# An antibody Fv against a Listeria DUF3578 domain-containing protein

The starting design is an antibody Fv that lies across a helical face of its target, a DUF3578 domain-containing protein from Listeria. All structures and binding effects described here are computed, not measured.

Target sequence: MEGFILKNVTKEIHKEFKREVLNKEVDFFNGIIKKWGYDSENNGSKQSEFIIPLVKGKTLPYLEVRIYPLVEYVNVVIDYYPDKSTRIIPLQRSNSALAGLKIISEHLVMANKLKDEKKIDNYFKDVNHKVRDDHN

Starting design: VH: EVQLLESGGGLVQPGGSLRLSCAASGFTFDDGVMMWVRQAPGKGLEWVSSILVIFDNTFYADTVKGRFTISRDNSKNTLYLQMNSLRAEDTAVYYCARDRDFSLLYFAYWGQGTLVTVSS VL: QSALTQPASVSGSPGQSITISCTGTSSDFRYGELVSWYQQHPGKAPKLMIYDVSNRPSGVSNRFSGSKSGNTASLTISGLQAEDEADYYCSSMKSPFTWVFGTGTKVTVL

This is the structural model for those sequences.
Amino acid sequence: MEGFILKNVTKEIHKEFKREVLNKEVDFFNGIIKKWGYDSENNGSKQSEFIIPLVKGKTLPYLEVRIYPLVEYVNVVIDYYPDKSTRIIPLQRSNSALAGLKIISEHLVMANKLKDEKKIDNYFKDVNHKVRDDHN
Amino acid sequence: EVQLLESGGGLVQPGGSLRLSCAASGFTFDDGVMMWVRQAPGKGLEWVSSILVIFDNTFYADTVKGRFTISRDNSKNTLYLQMNSLRAEDTAVYYCARDRDFSLLYFAYWGQGTLVTVSS
Amino acid sequence: QSALTQPASVSGSPGQSITISCTGTSSDFRYGELVSWYQQHPGKAPKLMIYDVSNRPSGVSNRFSGSKSGNTASLTISGLQAEDEADYYCSSMKSPFTWVFGTGTKVTVL
Repeated sequence: MEGFILKNVTKEIHKEFKREVLNKEVDFFNGIIKKWGYDSENNGSKQSEFIIPLVKGKTLPYLEVRIYPLVEYVNVVIDYYPDKSTRIIPLQRSNSALAGLKIISEHLVMANKLKDEKKIDNYFKDVNHKVRDDHN
Repeated sequence: EVQLLESGGGLVQPGGSLRLSCAASGFTFDDGVMMWVRQAPGKGLEWVSSILVIFDNTFYADTVKGRFTISRDNSKNTLYLQMNSLRAEDTAVYYCARDRDFSLLYFAYWGQGTLVTVSS
Repeated sequence: QSALTQPASVSGSPGQSITISCTGTSSDFRYGELVSWYQQHPGKAPKLMIYDVSNRPSGVSNRFSGSKSGNTASLTISGLQAEDEADYYCSSMKSPFTWVFGTGTKVTVL
């Protein structure tokens, strides 16, 4: 009886600790994105969504970045919204804040260098093609 | 003044290992892109590896992938190239290079190179 | 792996203009505005001469100009001088953060 009760309490403590670790990982991610100058929209304290404009002075095209804790890891989802408002183009999904930040930093460096909407669009279509190939 | 100084080159047998270093000064070594470029004797330039320094995103030429590892130590302002399973065709002068500004993506600054000779 | 194709050598007399070509595939120039040119004198490190196809860094003579049409980039040296005798390499970003160099061109001043 005592071993069963202690095992159940230990399991509950482990779940709570894991949740706190994942929440801190989200806070780290949000802090870095905010330090880069991008605002977040929260649907409460657990989920963040960032709109990252890719062309200076324009609201489109942009990246949408979402981050939220799951049971065992943080999920980072990156989508590209082109200027012509055709389809939302899914990009990477990552299972950690650091892996997500690595991907986003590459995209921001490339977009800043390319500057041109057509070239940025071609770049992200290439990224989408690579992501689809890797999933298939 | 931006300065890059390579070291660690030398003579090594096929299958051996070397670690090259690139000591950097005159800029903040916490962002940007750094590169290794090599030149075999009497031959042209060949890009080897790049690192996007902020999060250590690494990129490799197919000819070195799996054998070479680019890395850095910000506390020492130093870029590294760990070269394993060396082959005769890896014989070259190895240059360290850096872009001028964050996101310019060119080889604006170059070291003087360090010679690696792979020979039995 | 693959290299951008350049002529092995180009020569000219002092005061003339010469042009060095740099030809690749569309994939070699996927990010076509990221073409750069480097000058290398014997025993020296390369020096950036042109970036973004046609831009000169400060300290580079306006005798050096760059252009690109389709899958061919060009470096033009006007008013050729003895000190321009060197090897010249083009470079392009083939994939994000990965580069390809040209085969190199030896410029001889006659």

Residues are numbered sequentially along each chain, not by an antibody convention. At one end of the site, heavy-chain CDR-H2 meets the target around W36, K102 and E106. In the middle, CDR-H3 lies against target V109 and K113, and light-chain CDR-L3 covers target M110. At the other end, CDR-L1 reaches target L114, K119, Y123 and D126. Each variant is built on, and compared with, the best design so far, called the reference.

## Heavy-chain L52→N and light-chain D52→N

Heavy-chain L52 rests against target E106, while light-chain D52, in CDR-L2, forms a salt bridge with target K113. When both become asparagine, predicted affinity falls sharply, and no reliable pose emerges. The loss of nonpolar packing, of the charge pair, or of both may be responsible.

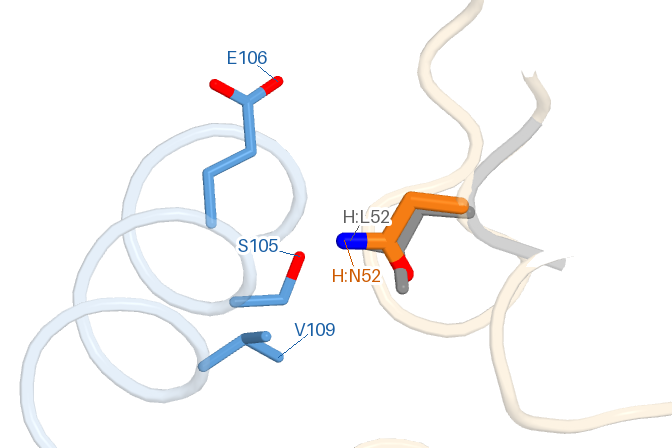
Heavy-chain L52→N overlaid on the reference pose near target S105, E106 and V109, with the old side chain gray, the new one orange and target residues blue. These views use one predicted model apiece and draw its polar contacts as dashes; the text counts only contacts that most of the models share.

## Heavy-chain A108→D and light-chain L34→F

Heavy-chain A108, in CDR-H3, has no steady contact with the target, and light-chain L34 lies against target K113. With these replacements, the binder is predicted to grip better, and the variant becomes the reference.

Light-chain F34 keeps the contact and extends to target L114. A broad ring plausibly suits the nonpolar surface formed by a lysine stem and a leucine. Heavy-chain D108 stays clear of the target, but an indirect contribution remains possible.

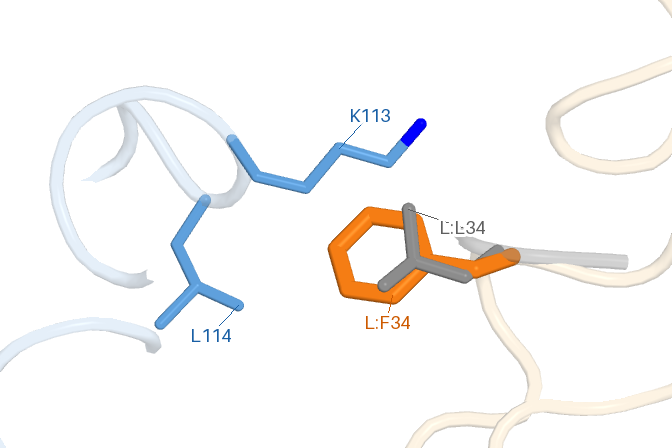
Light-chain L34→F beside target K113 and L114.

## Heavy-chain D56→N and light-chain P96→A

Heavy-chain D56 only grazes target K102, and light-chain P96 sits against target M110. Given these replacements, predicted binding drops steeply, and the binder cannot be placed with confidence. Alanine may loosen a loop that proline stiffens, while asparagine removes a negative charge near the lysine.

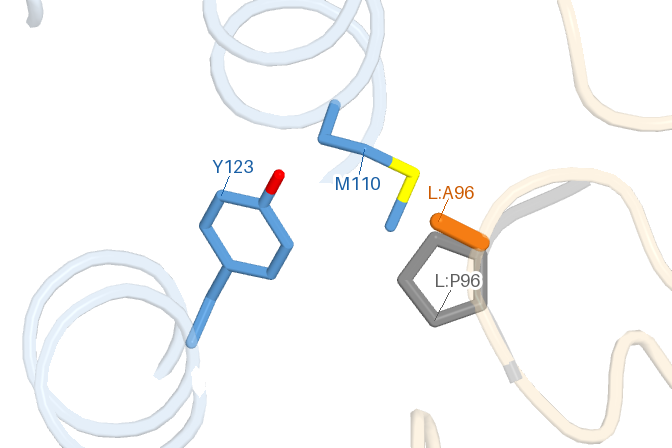
Light-chain P96→A overlaid on the reference pose near target M110 and Y123.

## Heavy-chain F59→Y and L105→R

Heavy-chain F59 contacts target E106, and heavy-chain L105 contacts target K113. This variant's affinity appears far lower than the reference's in the prediction.

The tyrosine gains a hydrogen bond to target E106, but heavy-chain L52 and N57 lose their hold on that glutamate. The arginine still packs against target K113 and brings a like charge close to it. Repulsion and the disturbed CDR-H2 contacts probably outweigh the new bond.

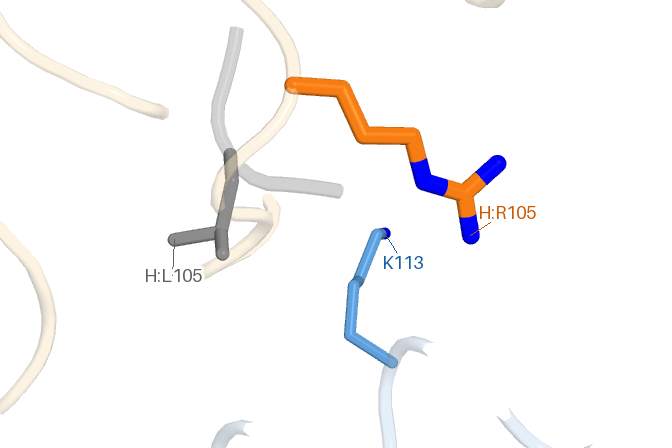
Heavy-chain L105→R beside target K113, with the reference overlaid on the new pose.

## Heavy-chain L105→I and light-chain Y31→R

Heavy-chain L105 lies on target K113, and light-chain Y31 on target M110 and Y123. With both replacements in the binder, computed affinity falls greatly, leaving no dependable pose. Arginine puts a charge where a ring met a largely nonpolar patch, which seems the harsher change, although isoleucine's different branching may also fit poorly.

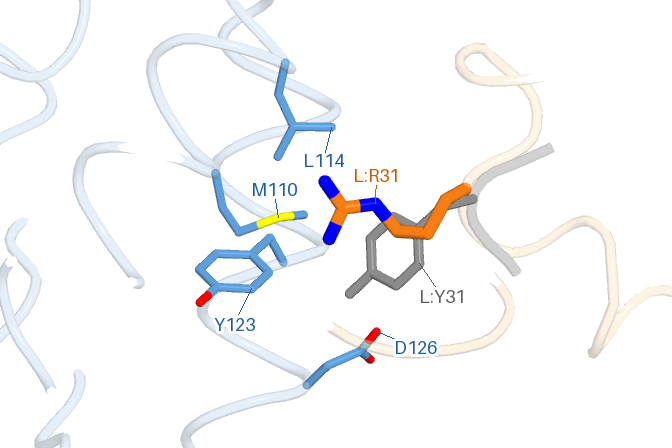
Light-chain Y31→R overlaid on the reference pose near target M110, L114, Y123 and D126.

## Heavy-chain L104→F and light-chain R30→N

Heavy-chain L104 just brushes target K113, while light-chain R30 forms a salt bridge with target D126. With this pair, the binder is expected to grip worse.

The phenylalanine finds no steady contact, and the shorter, neutral asparagine hardly reaches target D126. Light-chain E33 regains its starting salt bridge with target K119, but this apparently does not make up for the charge pair lost.

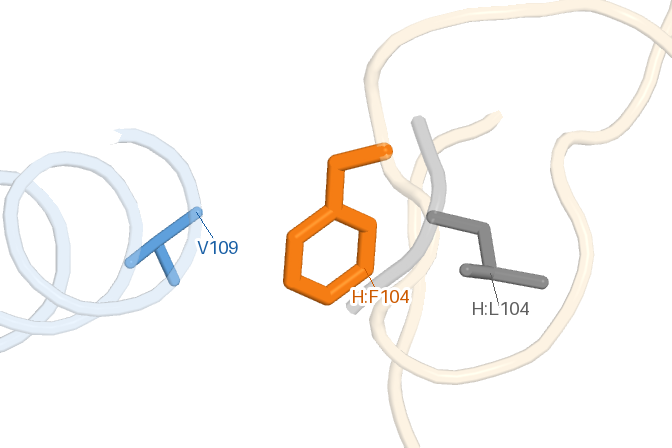
Heavy-chain L104→F near target V109, with the reference overlaid on the new pose.

## Heavy-chain L104→N and light-chain F34→L

Heavy-chain L104 is in marginal contact with target K113, and light-chain F34 covers target K113 and L114. Given these replacements, predicted binding stays about level, and the reference is kept.

The leucine no longer reaches target L114. Meanwhile, heavy-chain N104 makes a backbone hydrogen bond to target K113, and light-chain Y31 gains a hydrogen bond to target D126. The polar gains may offset the reduced packing.

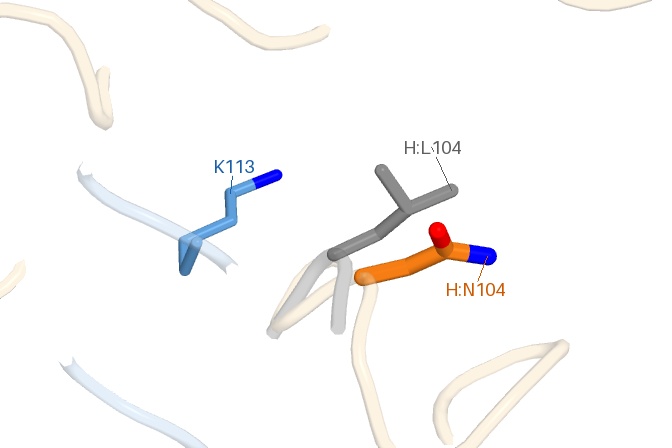
Heavy-chain L104→N beside target K113.

## Heavy-chain F55→V and light-chain F34→P

Heavy-chain F55 nestles among target W36, L98, L101, K102 and S105, while light-chain F34 lies over target K113 and L114. The variant's modelled affinity is much lower than the reference's, and its pose is uncertain. Valine is probably too small to fill the mostly hydrophobic pocket, and proline both removes an aromatic surface and constrains the CDR-L1 backbone.

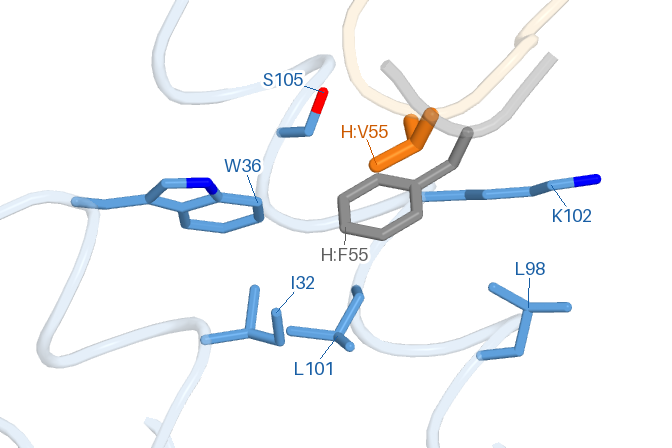
Heavy-chain F55→V among target I32, W36, L98, L101, K102 and S105.

## Light-chain Y31→D and F97→A

Light-chain Y31 touches target M110 and Y123, and light-chain F97 spans target E106, V109 and M110. When these replacements enter the binder, predicted affinity falls steeply, with no trustworthy pose. Removing both rings likely uncovers the nonpolar patch around the methionine, for which aspartate is a poor partner.

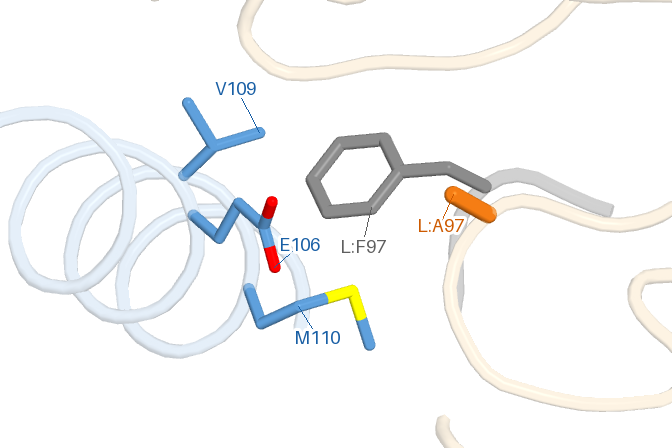
Light-chain F97→A overlaid on the reference pose near target E106, V109 and M110.

## Heavy-chain L52→F and N57→L

Heavy-chain L52 leans on target E106. Heavy-chain N57 packs against target K102 and E106, hydrogen bonding to the lysine's backbone and to the glutamate. With these replacements, the predicted grip is far worse, and no clear pose forms. Leucine's side chain cannot make those bonds, and phenylalanine may crowd the same spot.

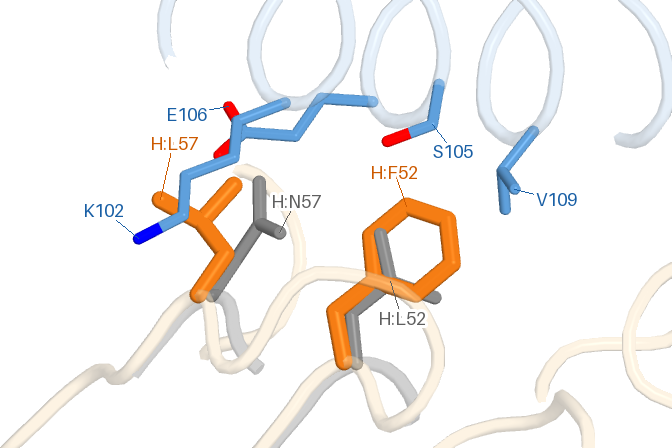
Heavy-chain N57→L and L52→F overlaid on the reference pose near target K102, S105, E106 and V109.

## Heavy-chain L52→R and light-chain P96→F

Heavy-chain L52 contacts target E106, and light-chain P96 contacts target M110. Given these larger side chains, computed binding drops a long way.

The arginine forms a salt bridge with target E106, and the phenylalanine meets target Y123, D126, V127 and K130. However, the pose shifts. Heavy-chain I54 now touches target K102, while heavy-chain F55 leaves target W36, L101 and K102 for Q92 and I103. The new contacts seem a poor trade for that pocket.

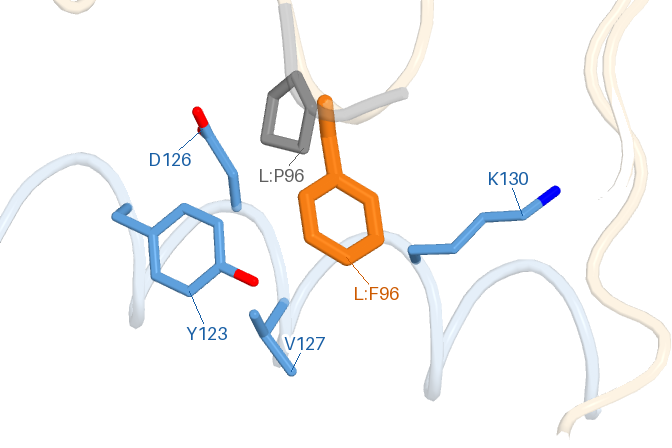
Light-chain P96→F near target Y123, D126, V127 and K130, with the reference overlaid on the new pose.

## Heavy-chain N57→L and light-chain F34→L

Heavy-chain N57 hydrogen bonds to target E106 and the K102 backbone, and light-chain F34 rests on target K113 and L114. This variant's predicted affinity is far below the reference's, without a settled pose. Light-chain L34 is tolerated in the starting design and alongside heavy-chain N104, so suspicion falls mainly on the loss of heavy-chain N57 and its hydrogen bonds.

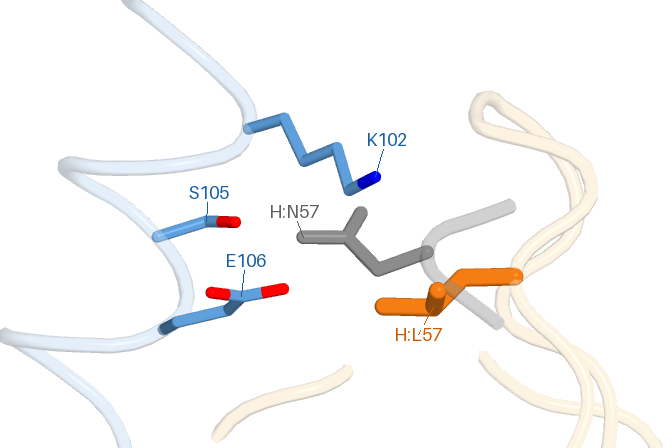
Heavy-chain N57→L near target K102, S105 and E106.

## Heavy-chain S103→L and light-chain F34→Y

Heavy-chain S103 skims target K113, and light-chain F34 packs against target K113 and L114. When both are replaced, expected affinity falls heavily, and the pose becomes unreliable. The earlier contacts do not explain this, though the added bulk or the tyrosine hydroxyl may lack room.

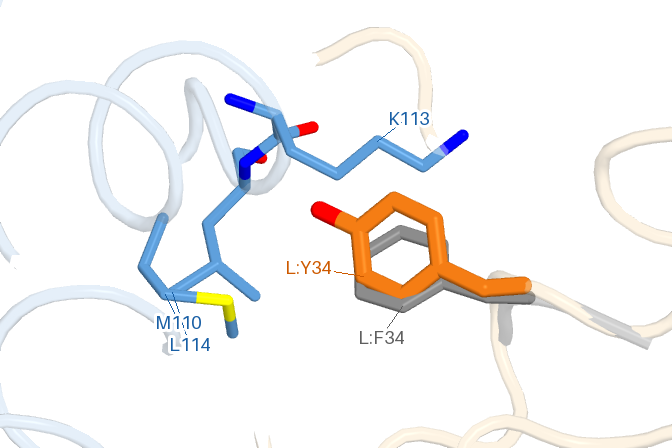
Light-chain F34→Y overlaid on the reference pose near target M110, K113 and L114.

## Heavy-chain D56→S and light-chain E33→P

Heavy-chain D56 lightly touches target K102, and light-chain E33 lies against target K119. With these replacements, the modelled grip is much worse.

The serine remains in faint contact, while the proline scarcely reaches target K119. Each replacement removes a negative charge near a lysine, which may weaken attraction, and proline could also distort CDR-L1.

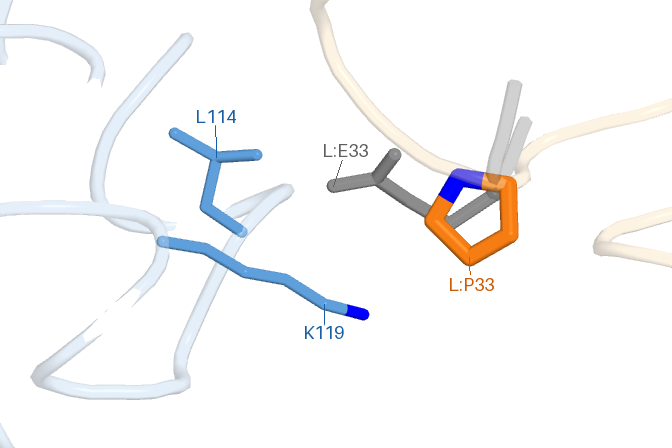
Light-chain E33→P near target L114 and K119.

## Heavy-chain R100→P and L104→A

In CDR-H3, heavy-chain R100 makes no steady target contact, and heavy-chain L104 grazes target K113. Given these replacements, predicted binding rises, and the variant becomes the reference.

The proline stays clear of the target, while the alanine makes a backbone hydrogen bond to target K113. Heavy-chain F102 gains contact with target L108, heavy-chain S103 with target V109, and light-chain E33 recovers its salt bridge with target K119. A stiffer, less bulky loop may settle more closely, but neither replacement can be credited alone.

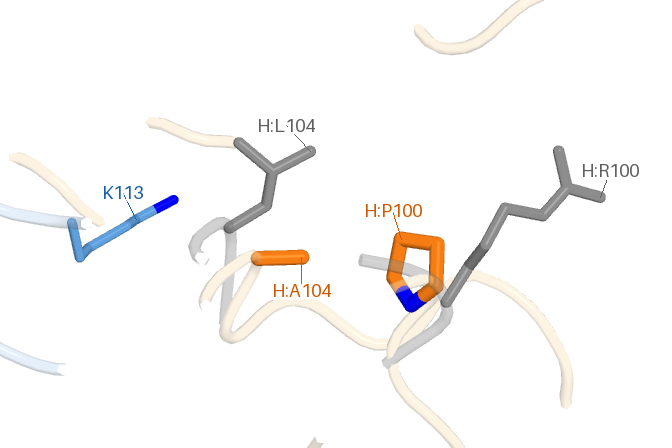
Heavy-chain L104→A and R100→P, shown with target K113.

## Heavy-chain L52→F and light-chain Y31→R

Heavy-chain L52 sits on target E106, and light-chain Y31 on target M110, L114 and Y123. The variant's computed affinity is far lower than the reference's, and no convincing pose is found. Each replacement also appears in an earlier variant with a steep predicted loss, consistent with crowding at the glutamate or a misplaced charge on the nonpolar patch, though neither is tested alone.

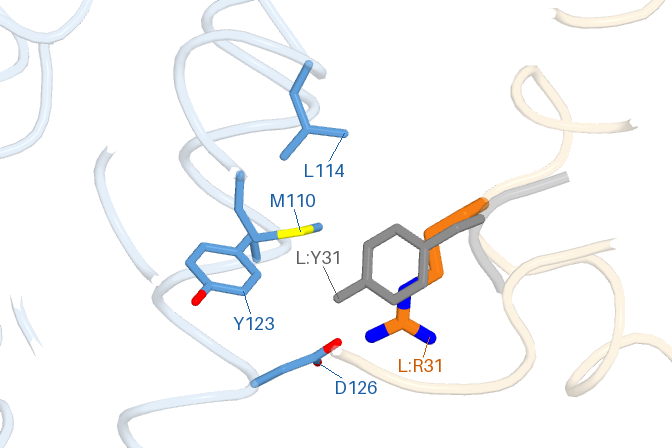
Light-chain Y31→R overlaid on the reference pose near target M110, L114, Y123 and D126.

## The best design

The best design carries heavy-chain R100→P, L104→A and A108→D with light-chain L34→F. It is predicted to bind far better than the starting design, with a confidently modelled interface.

Final design: VH: EVQLLESGGGLVQPGGSLRLSCAASGFTFDDGVMMWVRQAPGKGLEWVSSILVIFDNTFYADTVKGRFTISRDNSKNTLYLQMNSLRAEDTAVYYCARDPDFSALYFDYWGQGTLVTVSS VL: QSALTQPASVSGSPGQSITISCTGTSSDFRYGEFVSWYQQHPGKAPKLMIYDVSNRPSGVSNRFSGSKSGNTASLTISGLQAEDEADYYCSSMKSPFTWVFGTGTKVTVL

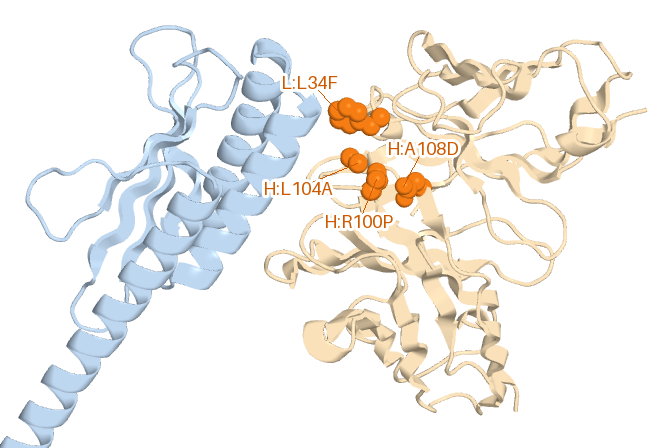
The final complex, with the target pale blue, the binder pale orange and side chains that differ from the start as orange spheres.

## What the target wants

Because replacements come in pairs, preferences at single positions are inferences. The predictions favor aromatic rings on the target's nonpolar surfaces: heavy-chain F55 in the pocket by W36, light-chain Y31 and F97 around M110, and light-chain F34 over K113 and L114, where leucine is also tolerated. Target E106 appears best served by medium-sized, nonpolar heavy-chain L52, aromatic F59 and hydrogen-bonding N57.

The favored designs keep complementary charges, with light-chain D52, E33 and R30 facing target K113, K119 and D126 respectively. They also retain heavy-chain D56 and light-chain P96. In CDR-H3, the best combines heavy-chain P100, small S103 and A104, and nonpolar F102 and L105, with the serine hydrogen bonding to target N112.

The predictions disfavor shrinking the rings at heavy-chain 55 and light-chain 97, placing charge at light-chain 31 or positive charge beside target K113, and introducing proline at light-chain 33 or 34. A new hydrogen bond or salt bridge seems to be worth little if it displaces the contacts around it.